Mutating a nanobody against a halobacterial DUF3006 protein

The starting design was a nanobody (VHH) that lay across a helix and the neighboring strands of its target, a DUF3006 domain-containing protein from Halobacteria.

Target sequence: MSATYTAVLDRIVDGETAVLLLEEDESVREERTVPVADLPEAGRHEGAVFELEVTEDSILEATYRPDAERERRERMQDRFDDLSERLSDE

Starting nanobody: EVQLVESGGGLVQPGGSLTLSCAASGFTELPLILAWYRQAPGKKRELVAIVSRGGDEYYMDSVKGRFTISRDNAKNSVYLQMNSLRAEDTAVYYCAAQLSGDYPLGYWGQGTLVTVSS

Co-folded model of the target and the binder:
């Protein structure tokens, strides 16, 4: 059976190979590589968020999620604010 | 053993530039957050910038447009490019990391001194 994971494009190597970080509950489960040309054109950038449908051996589908990318960015802004406040160990 | 080791600090004139580096070792997974903090003499430590695993960058207001944080996940390293330095940027700069699930930041370096003086 296939499974669905959230993945983030970490880097593009030599302009040809995308490295995706598959995440589960904010932990990186694994890295996978795909030809960048196999990804939707709109998601060919660092920080792009995808839903991946995967099997044990392959990626069946990569769906670019610009809404999830925005939501992730908003959460990180909130985390910045929280970290600034919590650092103040008075 | 987890270690964060900062380097690149030094003495620089106002308007100058420096690049700080932080090498992370001993982590069993890529940190969710890599960060730079600083502490000037007599002041509380403050968060300068963070970069997420996915490359999202956030900065304190006073450094926006002058400082750039970046990370290289293949090398497990984080950098702070500091341009247009000012006297108020004088501080000890600390590298810090947060893994998944940790709150607050769980790992800290020893610091590298940056002095901006004419």
């Amino acid at each position: 059976m296939s499974a669905t994971y959230t993945a983030v494009l970490d880097r593009i190597v030599d302009g040809e190979t995308a490295v995706l970080l598959l995440e589960e509950d904010e932990s990186v489960r694994e890295e996978r590589t795909v030809p960048v040309a196999d990804l939707p054109e709109a998601g060919r950038h660092e920080g792009a968020v995808f839903e991946l449908e995967v099997t044990e051996d392959s990626i069946l589908e990569a769906t670019y999620r610009p809404d999830a990318e925005r939501e992730r960015r908003e959460r990180m802004q909130d985390r910045f604010d929280d970290l600034s406040e919590r650092l103040s160990d008075e | 053993e987890v270690q964060l080791v900062e380097s690149g600090g030094g003495l620089v004139q106002p308007g100058g530039s420096l690049t700080l580096s932080c090498a992370a070792s001993g982590f069993t997974e890529l940190p969710l957050i890599l960060a730079w903090y600083r502490q000037a003499p007599g002041k509380k430590r403050e968060l300068v910038a963070i970069v997420s695993r996915g490359g999202d960058e956030y900065y304190m207001d006073s450094v926006k447009g002058r400082f750039t944080i970046s990370r290289d996940n293949a090398k497990n390293s984080v950098y702070l490019q500091m341009n247009s330095l000012r006297a108020e940027d004088t501080a000890v700069y600390y590298c810090a990391a947060q893994l998944s699930g940790d709150y607050p930041l769980g790992y800290w370096g020893q610091g590298t001194l940056v002095t901006v003086s004419s």

All structures and outcomes here were computed, and none was measured at the bench. Numbering is sequential along each chain, with no antibody scheme applied.

Along the helix, binder I33, I50, S52 and Y58 covered the patch around target M76, R79 and F80, while framework residues Y37, R45 and L47 extended the contact toward target L87. On the strand side, binder R53 formed a salt bridge with target E23, and binder N73 hydrogen bonded to target D10. All mutations were in the binder, and each variant was built on and compared with the best design so far, which I call the reference.

The first variant combined Y58W, Y59F and S100Y. Y58 had lain against target R73, M76, Q77 and F80, Y59 had grazed F80, and S100 had hydrogen bonded to target E26 and S27. All told, the variant was predicted to bind much more weakly. It had no reliable pose, so the loss could not be traced to any one mutation.

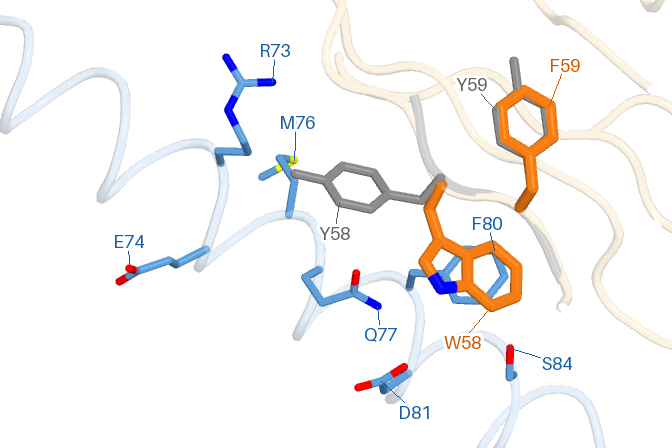
Y58W and Y59F overlaid on the earlier pose near target R73, M76, Q77 and F80, with old side chains gray, new ones orange and target residues blue. In every panel, a dashed line is a polar contact in that particular model; a bond that most other predictions lack is treated as absent in the text.

I33Y changed a CDR1 residue that rested against target R79. Honestly, the mutant looked like a step backward in the prediction. Its placement was uncertain, but an aromatic ring may have been too bulky this close to the helix.

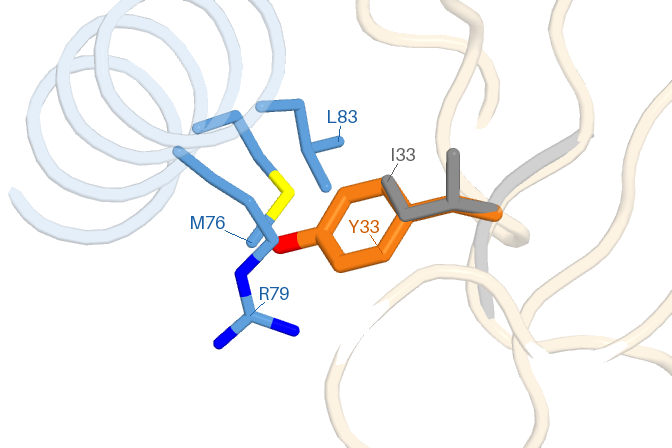
I33Y overlaid on the earlier pose beside target M76, R79 and L83.

Y59I replaced the CDR2 tyrosine that only brushed target F80. In silico, it lowered affinity sharply. No dependable pose emerged, and such a marginal contact hardly explained the loss. Perhaps the ring helped support the nanobody's own structure.

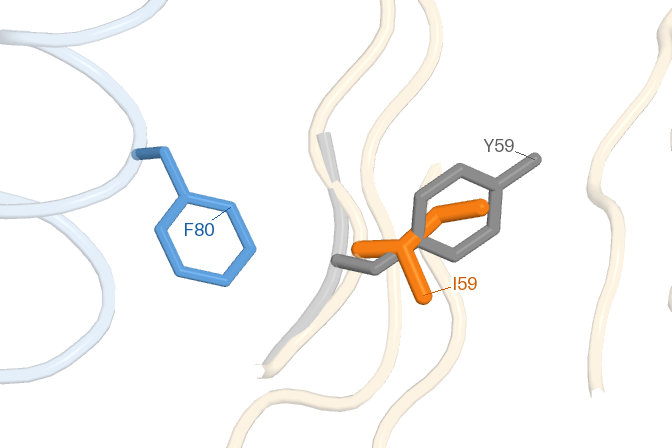
Y59I overlaid on the earlier pose near target F80.

Next came G55H, Y59F and S100P. G55 in CDR2 had no lasting contact, Y59 skimmed target F80, and S100 in CDR3 bonded to target E26 and S27. All told, this variant was predicted to bind far more strongly, and it became the reference. H55 hydrogen bonded to the side chain and backbone of target D10 and leaned on target E46 and G47. F59 stayed peripheral, and P100 touched target E26 without the serine's bonds. The histidine's new polar foothold was the likeliest explanation, although it was not tested alone.

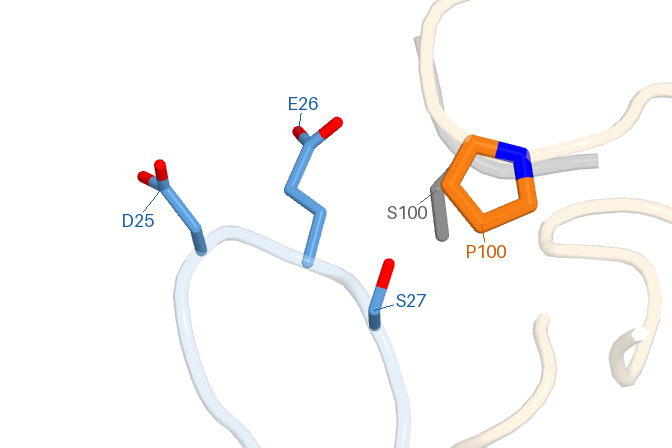
S100P beside target D25, E26 and S27.

R53Y, H55G and L105P were then tried together. R53 had paired with target E23 and contacted E26 and V28, H55 had held target D10, and L105 in CDR3 had touched target L83. Honestly, the modelled mutant looked like a long step backward. It could not be placed reliably, though glycine plainly had no side chain to offer target D10.

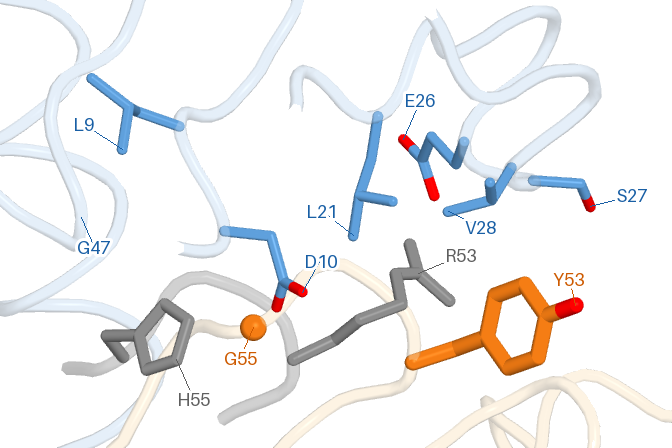
R53Y and H55G near target D10, L21, E26 and V28.

A related set, R53Y, H55S and L105P, altered the same contacts with target E23, D10 and L83. In silico, affinity fell steeply. Y53 settled among target V8, L21 and V28 and hydrogen bonded to target E23 and R72. S55 bonded to target E46 instead of D10, and P105 lost its contact. Since the tyrosine looked well accommodated, I suspected the other two mutations, even though the backbone of binder G54 picked up a bond to target D10.

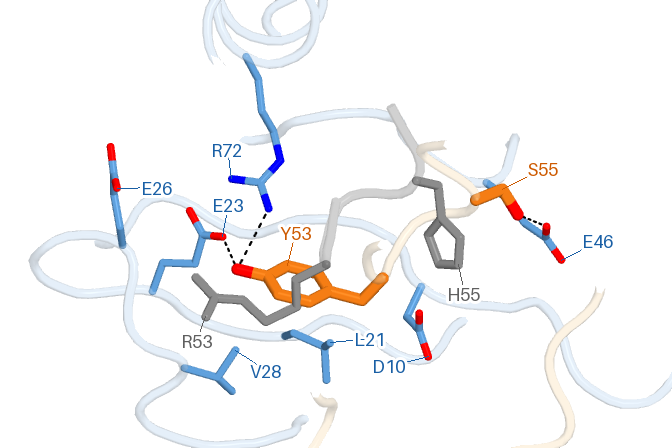
R53Y and H55S among target D10, E23, V28, E46 and R72.

Another variant joined R53Y and H55G with E57T. Besides the residues holding target E23 and D10, this replaced a glutamate that barely reached target M76. All told, predicted binding was much weaker, with no trustworthy pose. L105P was therefore not needed for a large loss, but the changes at binder positions 53 and 55 remained entangled.

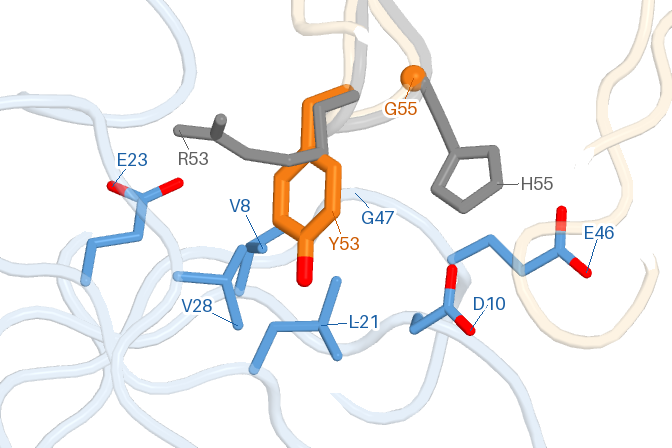
R53Y and H55G overlaid on the earlier pose near target D10, E23, V28 and E46.

E29Q, H55I and P100K changed one residue in each CDR. E29 had hydrogen bonded to target S27, H55 to target D10, and P100 had rested on target E26. Honestly, the prediction looked like a step backward. Neither Q29 nor K100 kept a steady contact, while I55 lay against target V8 and L21. That hydrophobic contact apparently did not make up for the lost polar ones.

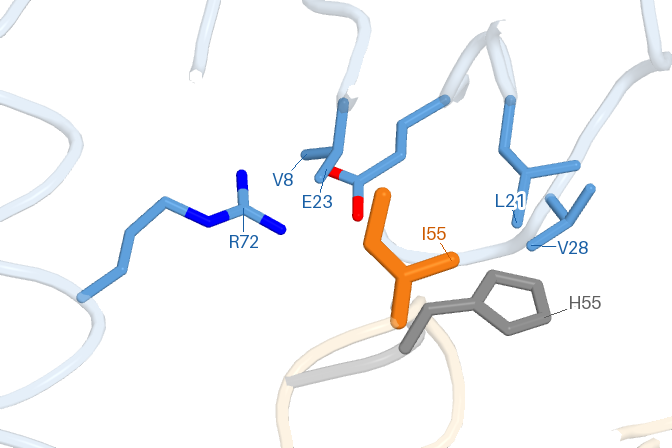
H55I near target V8, L21 and E23, with the old binder overlaid on the new pose.

L32N, I33D and G54H followed. L32 had skimmed target E26 and R79, I33 had sat on target M76 and R79, and G54 had just reached target V8 and G47. In silico, the trio lowered affinity. D33 formed a salt bridge with target R79 and H54 hydrogen bonded to target E23 and R72, but N32 held nothing, and other binder residues lost contacts with target E26, S27 and V28. The new polar pairs may have cost more in packing than they returned.

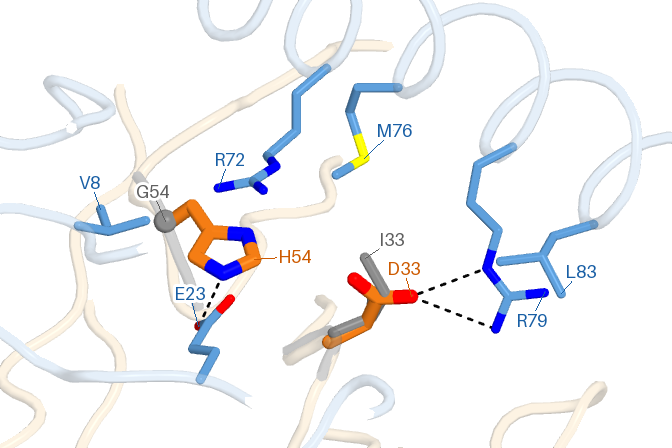
G54H and I33D with target V8, E23, R72, M76 and R79.

I50G, H55G and L99G removed three side chains. I50 had covered target M76, R79 and F80, H55 had bonded to target D10, and L99 had no regular partner. All told, the variant was predicted to bind more weakly. G50 scarcely reached target F80, and the other two glycines made no steady contact. The binder probably lost grip on both the helix and the strands.

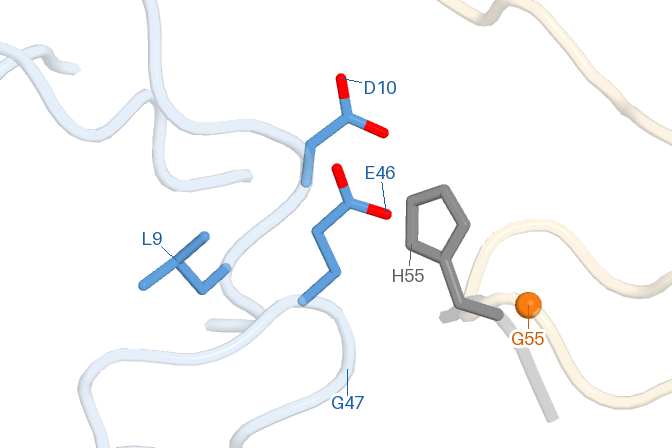
H55G beside target L9, D10, E46 and G47.

R53V, on its own, replaced the arginine that paired with target E23, bonded to the target E26 backbone and touched V28. Honestly, the modelled mutant looked like an improvement, and it became the reference. V53 kept the contact with target V28, while binder L30 and L32 settled against target V28 and E26, respectively. The salt bridge was evidently dispensable, perhaps because pulling its charges out of water cost as much as pairing them gained.

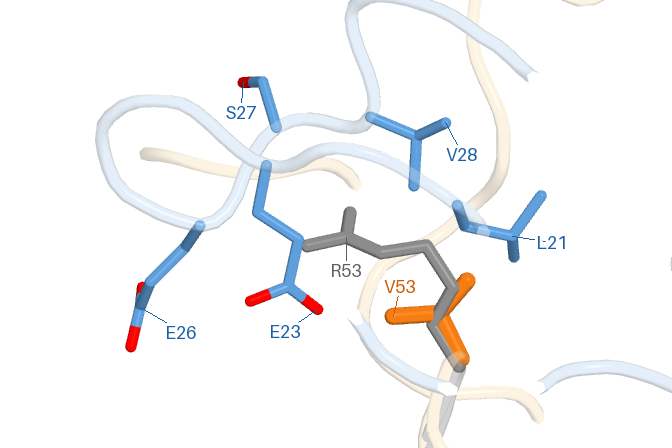
R53V near target E23, E26 and V28.

The next variant carried L30A, I50T and H55R. L30 had touched target V28, I50 had spanned target M76, R79 and F80, and H55 had engaged target D10 and E46. In silico, affinity dropped a long way. A30 still reached target V28 and R55 made a salt bridge with target D10, but T50 kept only target F80, and binder I33 slipped off target M76. Thinner hydrophobic cover on the helix was a plausible cause.

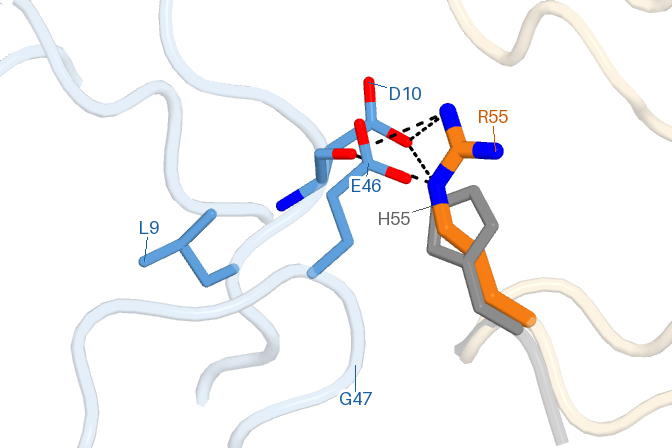
H55R beside target D10, E46 and G47.

D56E lengthened an acidic CDR2 residue lying against target R72, R73 and M76. All told, predicted binding was about the same, so the reference stayed. E56 kept those neighbors and added a salt bridge with target R72, which may have been worth little in competition with water.

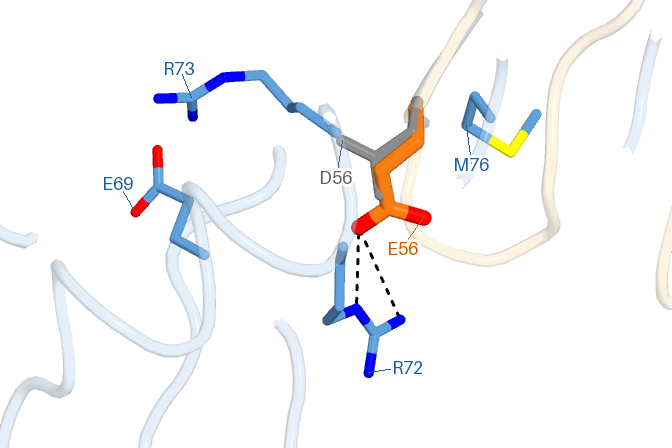
D56E with target R72, R73 and M76.

L32I, E57R and Q98Y came as a set. L32 had rested on target E26, while E57 and Q98 had only brushed target M76 and L83, respectively. Honestly, the prediction looked like a wash, and the set was not kept. I32 stayed on target E26, R57 paired with target E46, and Y98 met target L83 as binder L105 let go of it. That exchange may have left little net gain.

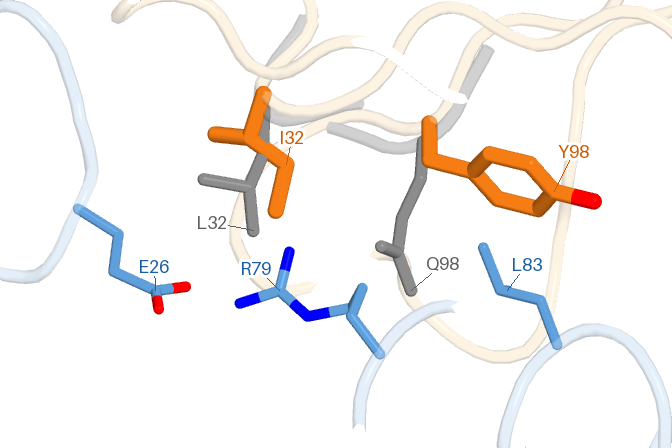
L32I and Q98Y near target E26, R79 and L83.

I33V, Y58L and Y103N each shrank a side chain. I33 had touched target M76 and R79, Y58 had covered target M76, Q77 and F80 with a hydrogen bond to Q77, and Y103 had grazed target R86. In silico, affinity hardly moved, and the reference stood. V33 kept target R79, L58 covered the same patch as the tyrosine, and the N103 backbone bonded to target R86. This suggested that packing mattered more than the hydroxyl at binder position 58.

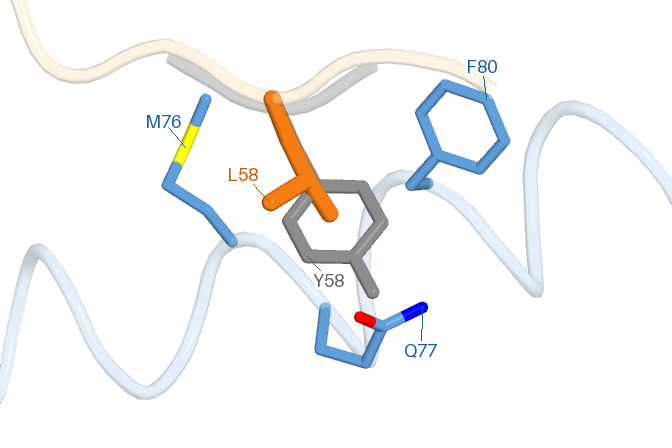
Y58L against target M76, Q77 and F80.

D56F, Y58V and P104Y also faced the helix. D56 had contacted target R72, R73 and M76, Y58 the patch around target F80, and P104 target R86. All told, the variant was predicted to bind about as well and was not carried forward. F56 reached further to target G47 and E69, V58 and Y104 kept their predecessors' neighbors, and binder R45 paired with target E90, while binder I50 lost target R79. The contacts did not explain the tie.

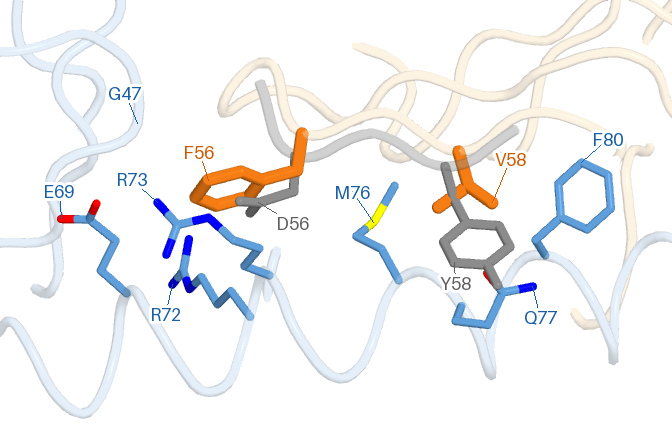
D56F and Y58V along target E69, R72, M76, Q77 and F80.

V53Y, D56E and Y103G were combined next. V53 had touched target V28, D56 had lain against target R72, R73 and M76, and Y103 had barely met target R86. Honestly, the modelled mutant looked like an improvement, and it became the reference. Y53 spread over target V8, E23, E26 and V28, hydrogen bonding to E23 and the E26 backbone. E56 kept the same neighbors, the G103 backbone bonded to target R86, and binder R45 engaged target L87. As D56E alone had been neutral, the gain probably involved the tyrosine or the glycine. Unlike the earlier variants carrying Y53, this one retained H55.

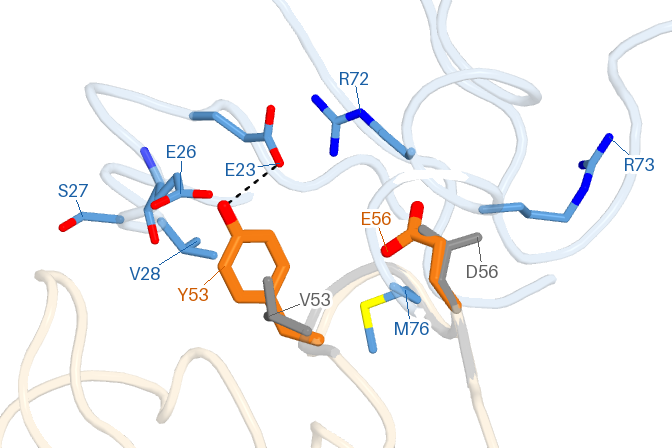
V53Y and D56E with target E23, E26, V28, R72 and M76.

G54I, E56Y and P104Q were made on that background. G54 had skimmed target V8 and G47, E56 had rested on target R72, R73 and M76, and P104 had brushed target R86. In silico, they lowered affinity greatly. I54 pressed on target V8 and R72, Y56 added a bond to the target G47 backbone, and Q104 stayed marginal. Binder Y53 lost its packing on target V8 and E26, and binder L32 also left E26, so the added bulk may have displaced useful contacts.

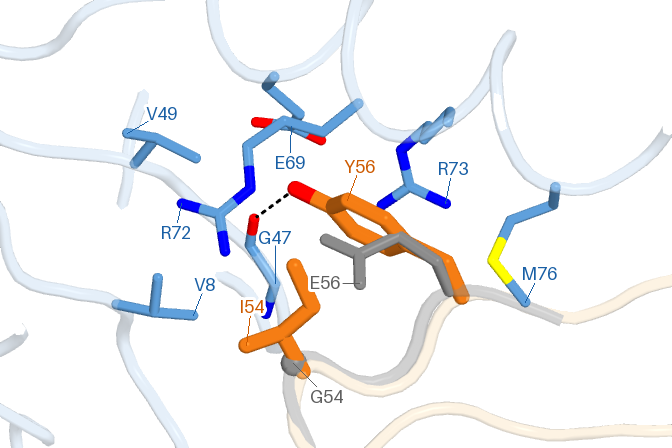
E56Y and G54I near target V8, G47, R72 and M76.

The best design overall carried R53Y, G55H, D56E, Y59F, S100P and Y103G, and it was predicted to bind far more strongly than the start, with a confidently modelled interface.

Final nanobody: EVQLVESGGGLVQPGGSLTLSCAASGFTELPLILAWYRQAPGKKRELVAIVSYGHEEYFMDSVKGRFTISRDNAKNSVYLQMNSLRAEDTAVYYCAAQLPGDGPLGYWGQGTLVTVSS

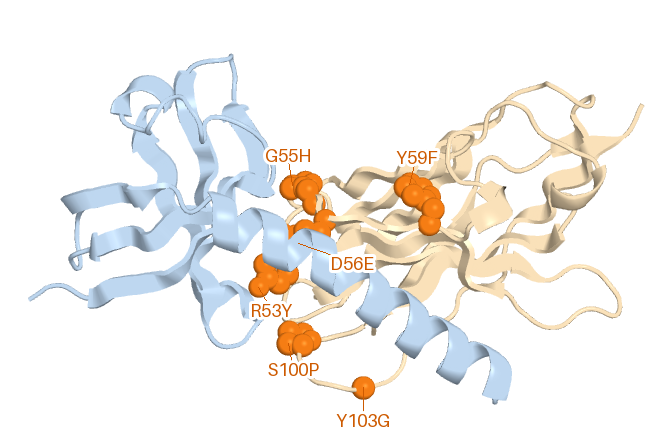
The whole final complex, with the target pale blue, the binder pale orange and side chains that differ from the start as orange spheres.

On the target's helix, the predictions favored continuous hydrophobic cover. Binder I33, I50 and Y58 covered the patch around target M76 and F80, and binder L47, M60, L105, Y37 and R45 continued the contact toward target L87. Binder position 33 seemed to suit a modest aliphatic residue and position 50 its full isoleucine, while position 58 tolerated leucine or valine in combination with other mutations. Position 56 accepted either acid, and CDR3 held target R86 through the backbone of binder D102 and G103.

On the strands, they favored histidine at binder position 55, bonding to target D10 alongside binder N73. Every variant that replaced it fared worse, although each carried other mutations too. With H55 present, position 53 did well with valine against target V28, and the best design had a tyrosine there that also bonded to target E23. The predictions disfavored tyrosine at binder position 33 and isoleucine in place of the ring at 59. Less certainly, they disfavored a bulky residue at 54, a smaller one at 50, proline at 105, and giving up hydrophobic packing in exchange for a salt bridge.